# Side-chain changes in a minibinder against a SnoaL-like protein

The target is a SnoaL-like domain-containing protein from Aspergillaceae: MGWTLPSLTSTPSVPVPNPHPSASSEIDSIISVIKGFVSALNAKNSTEFEKYCVRAGGMSLGPPAPTTPRFCTIGAFVEHIAKLDDEIEERIWDPEVKVYGDGNLAAVWAPFRAKVNGVVNHVGVELFVLHKLNGRWKVTGLADSCRRPTEEEKILLF

The starting design is a 71-residue minibinder with three helices: GLSEESRQLLLAAIEKHAGKDGKFDRKSGLGFLADLIEFMQSDDEDLREEAERLFEFVQREAYKIFYHPNQ

The predicted pose of the binder on its target:
């Protein structure tokens, strides 16, 4: 099916509702923490990570085949990323948030892609585990599963 | 706004992939997105911004990819 573009230099005025869950201050806070974590990762800012995660938390990483899964702490992961010469840029979309345990445990699933040096390198899904600690949400666990992008995905998910 | 030169670059990319009708399908849409990526590297800030706007429009409207605000 074909489609057309809007006029140049104008903002599209066709509203497309994003299917947001009913907003709550807890869900907004959890999403803000995940955005902060991803932003700190992209900036390789190890000090900024302290705001968004517990360094002793667990990582369960499923990189693209044939690389084998890796398991480490969030702290070890952060230190590794900070030492890389490669520039890493992750982006997530459509997070699915669930809150449990009297409002002090959360799980978030989100599709993601990562660029390495400006090129889409892998695509997948992330699971964030968060706890509310001293009144603040922090990432206490992260898992992913990813694969190499198709040629279409290298363009579409840029 | 866009300079006339930048406007003509974008119009040429649109015609290249969608012809005179300005109609895209899945394959021509991907080709256009690839050209937009090139324009996103331009020294011309207005061209970069318009290319980004069109890219996000196509991602959202044609391919149903919705990025979270502030990413």
């Amino acid at each position: 099916m074909g489609w057309t573009l809007p006029s140049l230099t104008s903002t599209p005025s066709v509203p497309v509702p994003n299917p947001h869950p009913s907003a709550s201050s807890e869900i907004d806070s959890i999403i803000s923490v995940i955005k902060g974590f991803v932003s700190a990762l992209n900036a390789k800012n190890s000090t900024e990570f302290e705001k968004y995660c517990v360094r002793a938390g667990g990582m369960s990483l499923g990189p693209p085949a044939p690389t084998t899964p890796r398991f480490c702490t969030i702290g070890a992961f952060v230190e590794h990323i900070a030492k890389l010469d490669d520039e890493i840029e992750e982006r997530i979309w459509d997070p699915e948030v669930k809150v449990y345990g009297d409002g002090n445990l959360a799980a978030v699933w989100a599709p993601f892609r990562a660029k390495v040096n400006g090129v889409v390198n892998h695509v997948g899904v992330e699971l964030f585990v968060l706890h509310k600690l001293n009144g603040r949400w922090k990432v206490t666990g992260l898992a992913d599963s990813c694969r190499r992008p198709t040629e279409e995905e290298k363009i579409l998910l840029f | 706004g866009l300079s006339e030169e930048s406007r003509q670059l974008l119009l040429a990319a649109i015609e290249k992939h969608a012809g005179k009708d300005g109609k895209f399908d899945r394959k021509s849409g991907l080709g256009f997105l690839a050209d937009l990526i090139e324009f996103m590297q331009s020294d011309d800030e207005d061209l970069r911004e318009e290319a980004e706007r069109l890219f996000e429009f196509v991602q959202r409207e044609a391919y149903k990819i919705f990025y979270h605000p502030n990413q």

The site has two main parts. Binder helix 1, the following loop and part of helix 3 meet the target's N-terminal loop, including W3, L5 and L8. Helices 2 and 3 meet the target's C-terminal end, from E152 to F158, and helix 3 also reaches target W93 on a nearby strand. All structures and outcomes here come from a prediction model, with no binding measured. Below, residues belong to the binder unless marked as the target's.

Trial 1. F24I/R26Q/Y67F has a negative predicted effect relative to the start. Originally, F24 lies against target W3 and L5, R26 forms a salt bridge with target E152, and Y67 rests on target R91 and W93. The variant cannot be placed reliably. Losing a ring and a charge may matter, but no single change can be blamed.

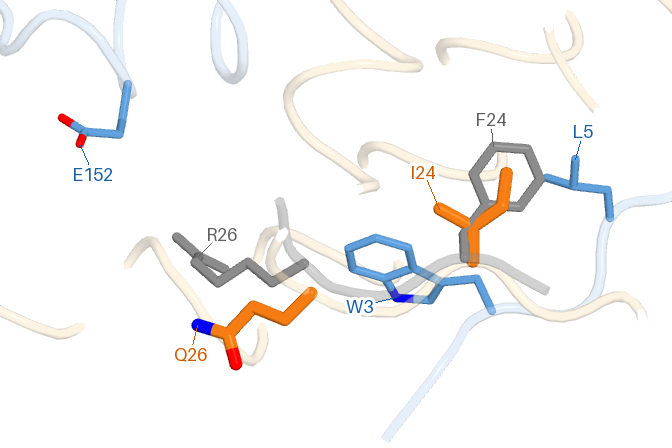
F24I and R26Q near target W3, L5 and E152, with old side chains gray, new ones orange and target residues blue. Here and below, any dashes link polar atoms that lie close in one sampled model; only those that persist from model to model count as bonds in the text.

Trial 2. D21N leaves the prediction essentially unchanged. Loop residue D21 only grazes target T4, and asparagine makes no lasting contact, so this charge seems to contribute little. The start remains the best design so far.

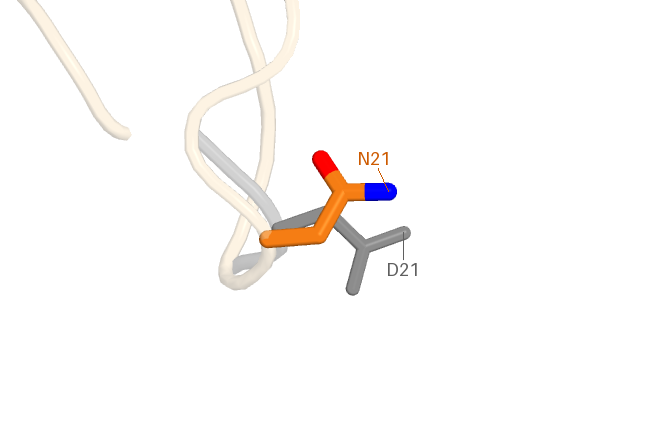
D21N, with no target residue close enough to be drawn.

Trial 3. For A62M, the calculation is neutral. Alanine on helix 3 touches target W3, while methionine also reaches target L156. The binder shifts, bringing E61 against target W3 but parting I65 from target L156, among other exchanges. Gains and losses may cancel, and the change is not kept.

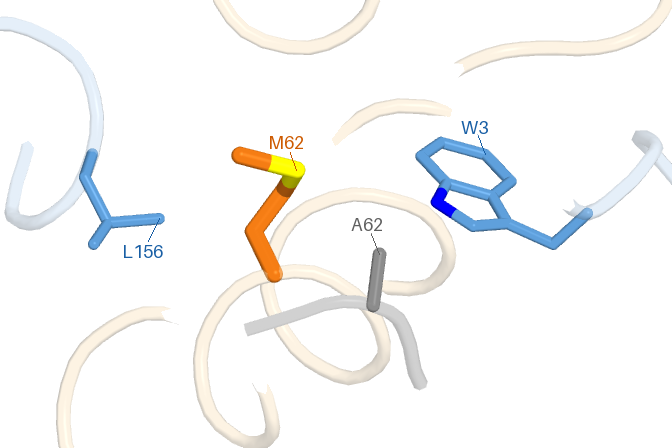
A62M with target W3 and L156, the old binder laid onto the new pose.

Trial 4. A62L is strongly favored by the calculation and gives the best design so far. Leucine extends alanine's contact with target W3 to target L156, linking both parts of the site. F57 and E61 also settle against target W3, although Y63 and I65 leave target L156. Methionine reaches the same pair, so reach alone does not explain the gain. Leucine's branched, less flexible side chain may fit the space better.

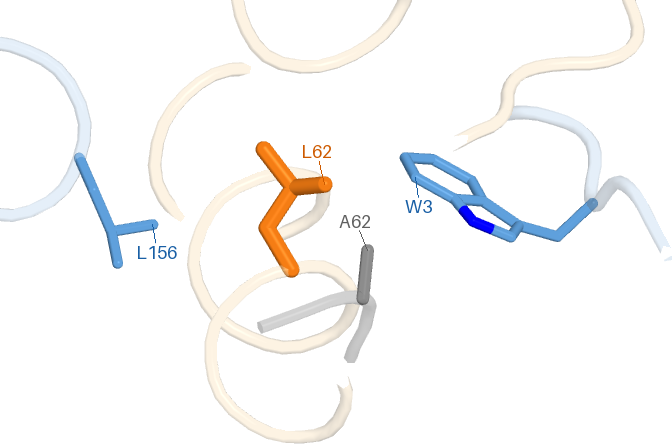
A62L with target W3 and L156, the old binder superimposed on the new pose.

Trial 5. Adding I14K/Q41V/E50D to the L62 design has a negative predicted effect. E50 hydrogen-bonds to target T9, whereas the shorter aspartate holds no steady contact. K14 still meets target L5 but brings a charge beside that hydrophobic residue, and V41 gives up a faint contact with target F158. Any of these could contribute.

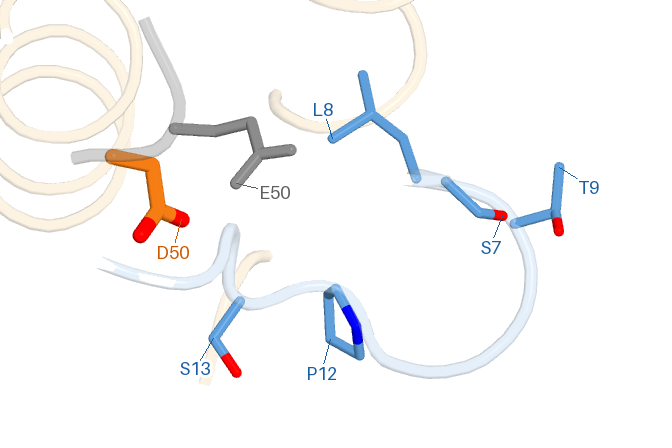
E50D beside target S7, L8 and T9.

Trial 6. R7S/F32V/Q59E is strongly disfavored, and the model finds no convincing placement. Beforehand, R7 touches target L8 and hydrogen-bonds to the backbone of target T9, F32 covers target L5, and Q59 hydrogen-bonds to the backbone of target L156. Serine and valine probably fall short, and glutamate lacks glutamine's ability to donate a hydrogen bond.

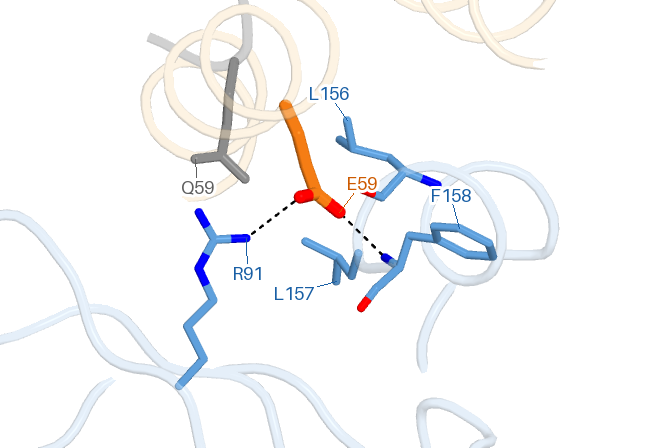
Q59E near target R91, L156, L157 and F158.

Trial 7. With R26K/I37M/M40V, all on helix 2, the predicted effect is negative. Positions 37 and 40 still meet target F158, and M37 adds target I155. Lysine, however, scarcely reaches target E152, where arginine makes a salt bridge. That loss is a plausible cause, and it illustrates that keeping a charge need not keep an interaction.

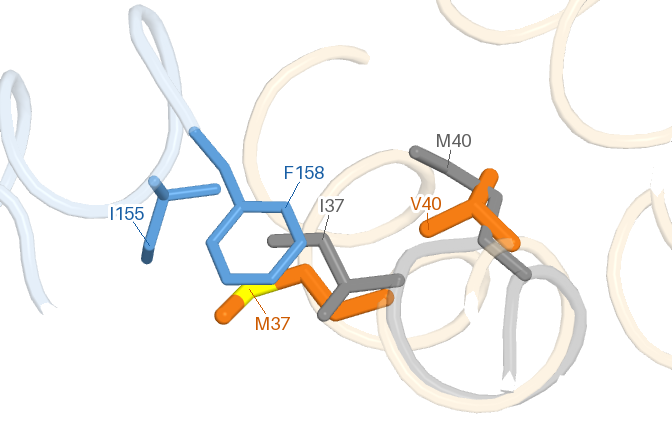
I37M and M40V beside target I155 and F158.

Trial 8. L33V alone has a large negative predicted effect. L33 on helix 2 nestles against target I155 and L156, and with valine the complex becomes uncertain. Valine is shorter and less suited to a helix, so it may weaken both the packing and the helix that presents it.

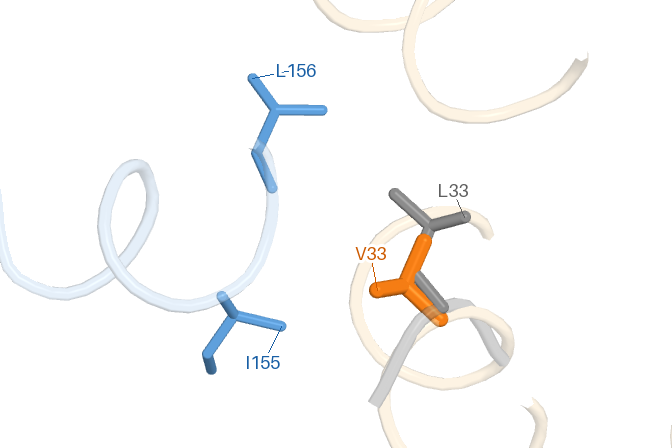
L33V with target I155 and L156.

Trial 9. V58S/R60K/Y63R is favored, and all three changes join L62 in the best design so far. R63 keeps tyrosine's packing against target W93 and L157, trading a hydrogen bond to target W93 for a salt bridge with target D94. S58 still touches target W3, and position 60 has no stable contact either way. The salt bridge is an appealing explanation, though this trial does not isolate it.

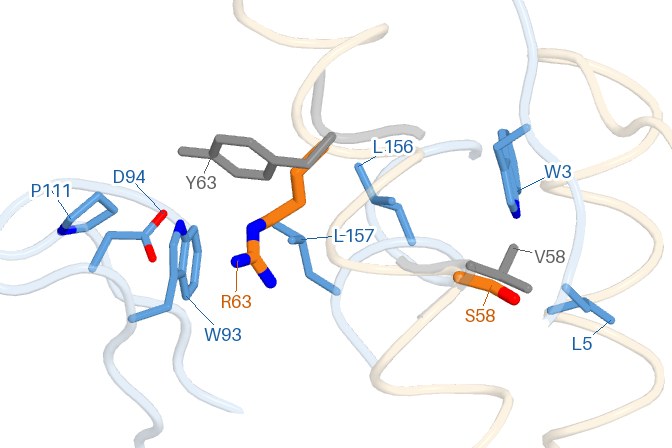
Y63R and V58S among target residues including W3, W93, D94 and L157.

Trial 10. G22T makes no appreciable difference to the prediction and is not carried forward. Glycine and threonine both merely brush target W3, T4 and L5, suggesting that this loop position has room for a small side chain but gains little from it.

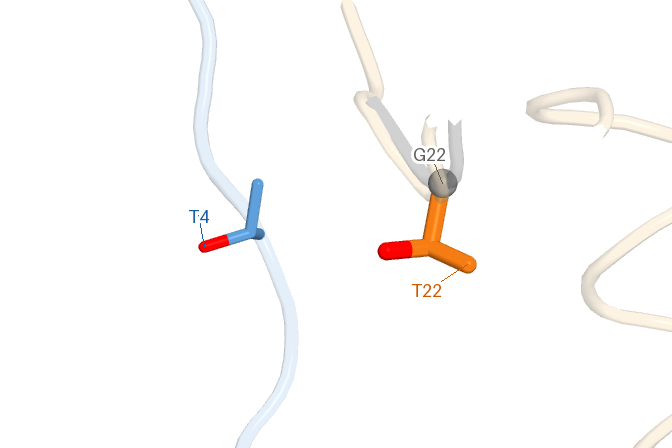
G22T next to target T4.

Trial 11. I14M/I37L/R63A is heavily disfavored by the calculation. M14 keeps target L5 and adds target L8, while L37 keeps target F158 but loses target I155. A63 gives up both the salt bridge to target D94 and the packing on target W93 and L157. That looks like the largest loss, although the three effects are mixed here.

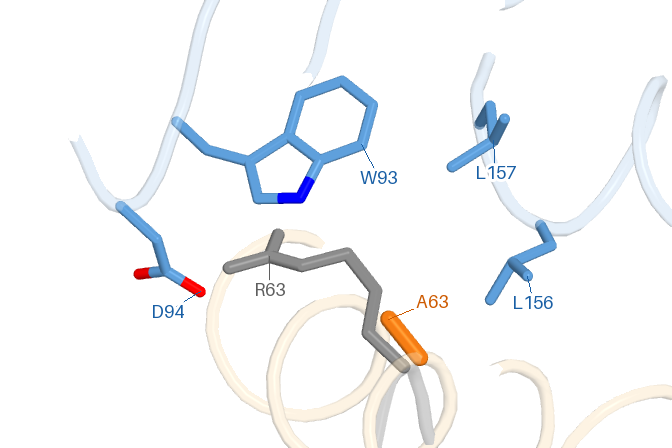
R63A near target W93, D94, L156 and L157.

Trial 12. The predicted effect of F66I is negative. The phenylalanine, late in helix 3, spans target E152 and L156, but isoleucine reaches only the latter. The broad ring appears to cover this surface better than a smaller, branched hydrophobic group.

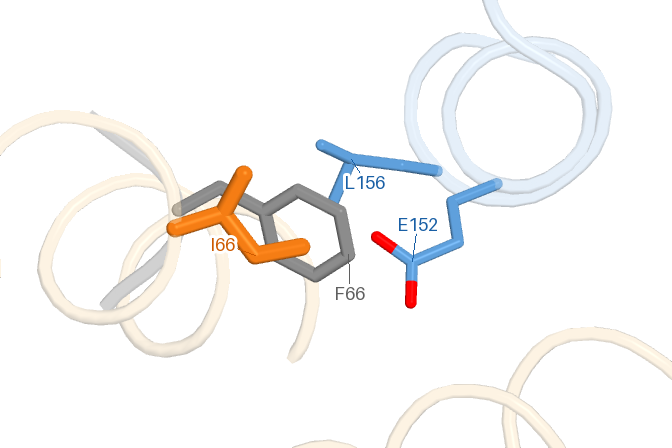
F66I with target E152 and L156.

Trial 13. R63A, now by itself, is strongly disfavored. Alanine again loses target W93, D94 and L157 and only skims target L156. This change is therefore enough to produce a large drop like that in trial 11. Arginine probably suits the spot because its long stem packs while its charged tip pairs with aspartate.

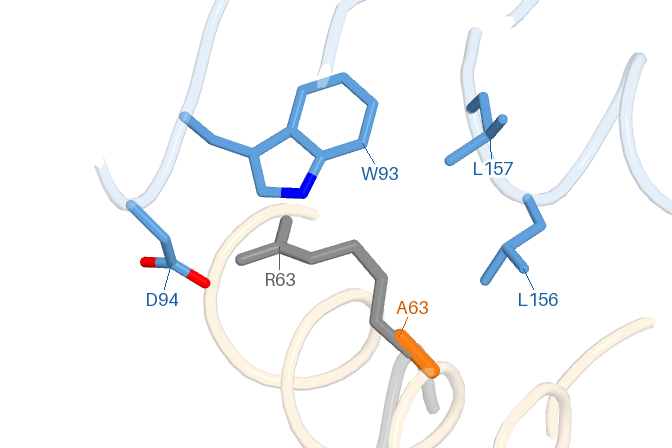
R63A as a single change, with target W93, D94, L156 and L157.

Trial 14. For L2F/Q59F/Y67W, the predicted effect is strongly negative, and no dependable pose emerges. L2 is barely in contact to begin with, but Q59 hydrogen-bonds to the backbone of target L156 and Y67 to target E153. Bulkier rings may disrupt those bonds or crowd the site, though there are no new contacts to confirm this.

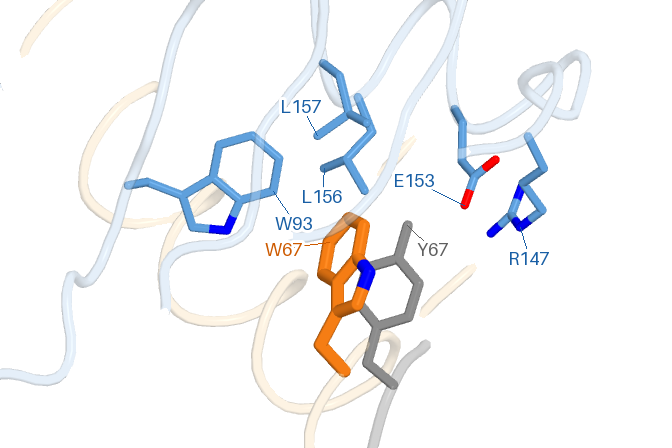
Y67W among target W93, R147, E153, L156 and L157.

Trial 15. E50I/R63K/F66K is sharply disfavored. I50 cannot reproduce glutamate's hydrogen bonds to target T9, and K66 loses the ring's contacts with target E152 and L156. K63 stays positive yet makes no salt bridge with target D94 and hardly meets target W93 or L157. Three contact points deteriorate together, so their shares are unknown.

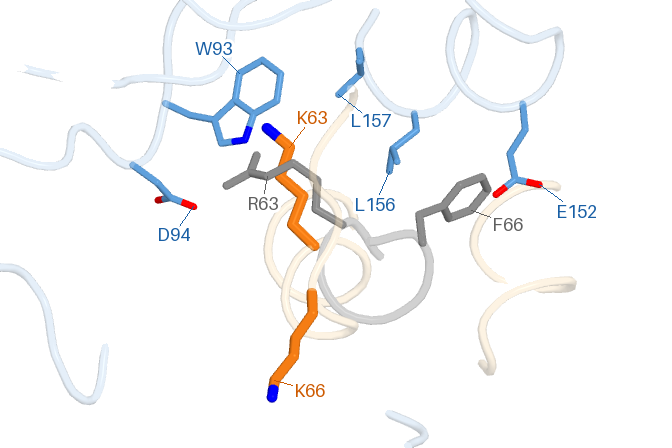
R63K and F66K with target W93, D94, E152, L156 and L157.

Trial 16. F24M/R26N/Q59G carries a large negative predicted effect. M24 still lies against target W3 and L5 but loses F24's backbone-to-backbone hydrogen bond with target W3. N26 drops the salt bridge to target E152, and G59 loses the hydrogen bond to target L156. These polar losses may add up, and glycine may also loosen helix 3.

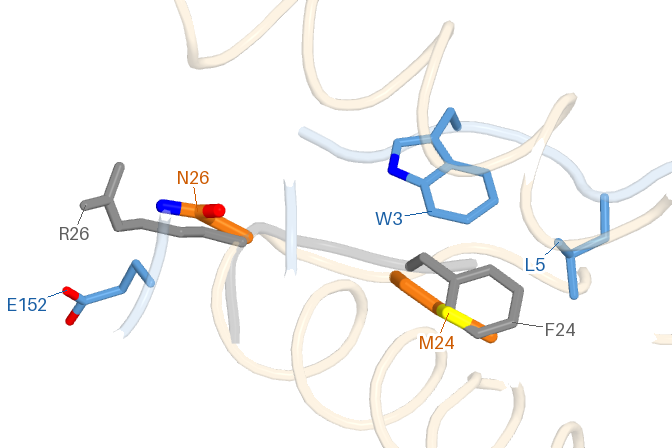
F24M and R26N near target W3, L5 and E152.

The best design overall comes from trial 9, carries V58S/R60K/A62L/Y63R, and is strongly favored over the start by the calculation: GLSEESRQLLLAAIEKHAGKDGKFDRKSGLGFLADLIEFMQSDDEDLREEAERLFEFSQKELRKIFYHPNQ

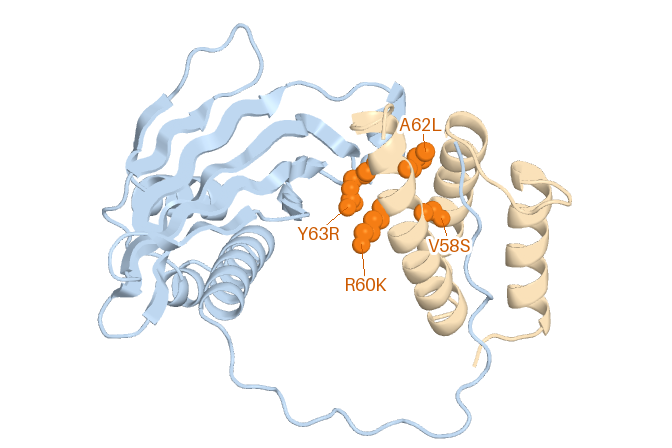
The final complex, with the target pale blue, the binder pale orange and side chains that differ from the start as orange spheres.

The predictions favor a binder that joins the target's two ends through well-fitted hydrophobic side chains. Single changes give the clearest evidence: leucine at 62 between target W3 and L156, leucine at 33 against target L156, and phenylalanine at 66 across target E152 and L156. They also support arginine at 63, which packs against target W93 and L157 and pairs with target D94.

Combined changes suggest, less firmly, keeping F24 against target W3 and L5, I14 and F32 on target L5, and I37 and M40 on target F158. The favored designs also retain polar side chains long enough to reach their partners: R26 to target E152, E50 to target T9, and Q59 to the backbone of target L156. The predictions argue against shrinking positions 33, 63 or 66, and against assuming that lysine can replace an interface arginine or aspartate a glutamate. The changes tried at peripheral loop positions 21 and 22 offer no predicted gain.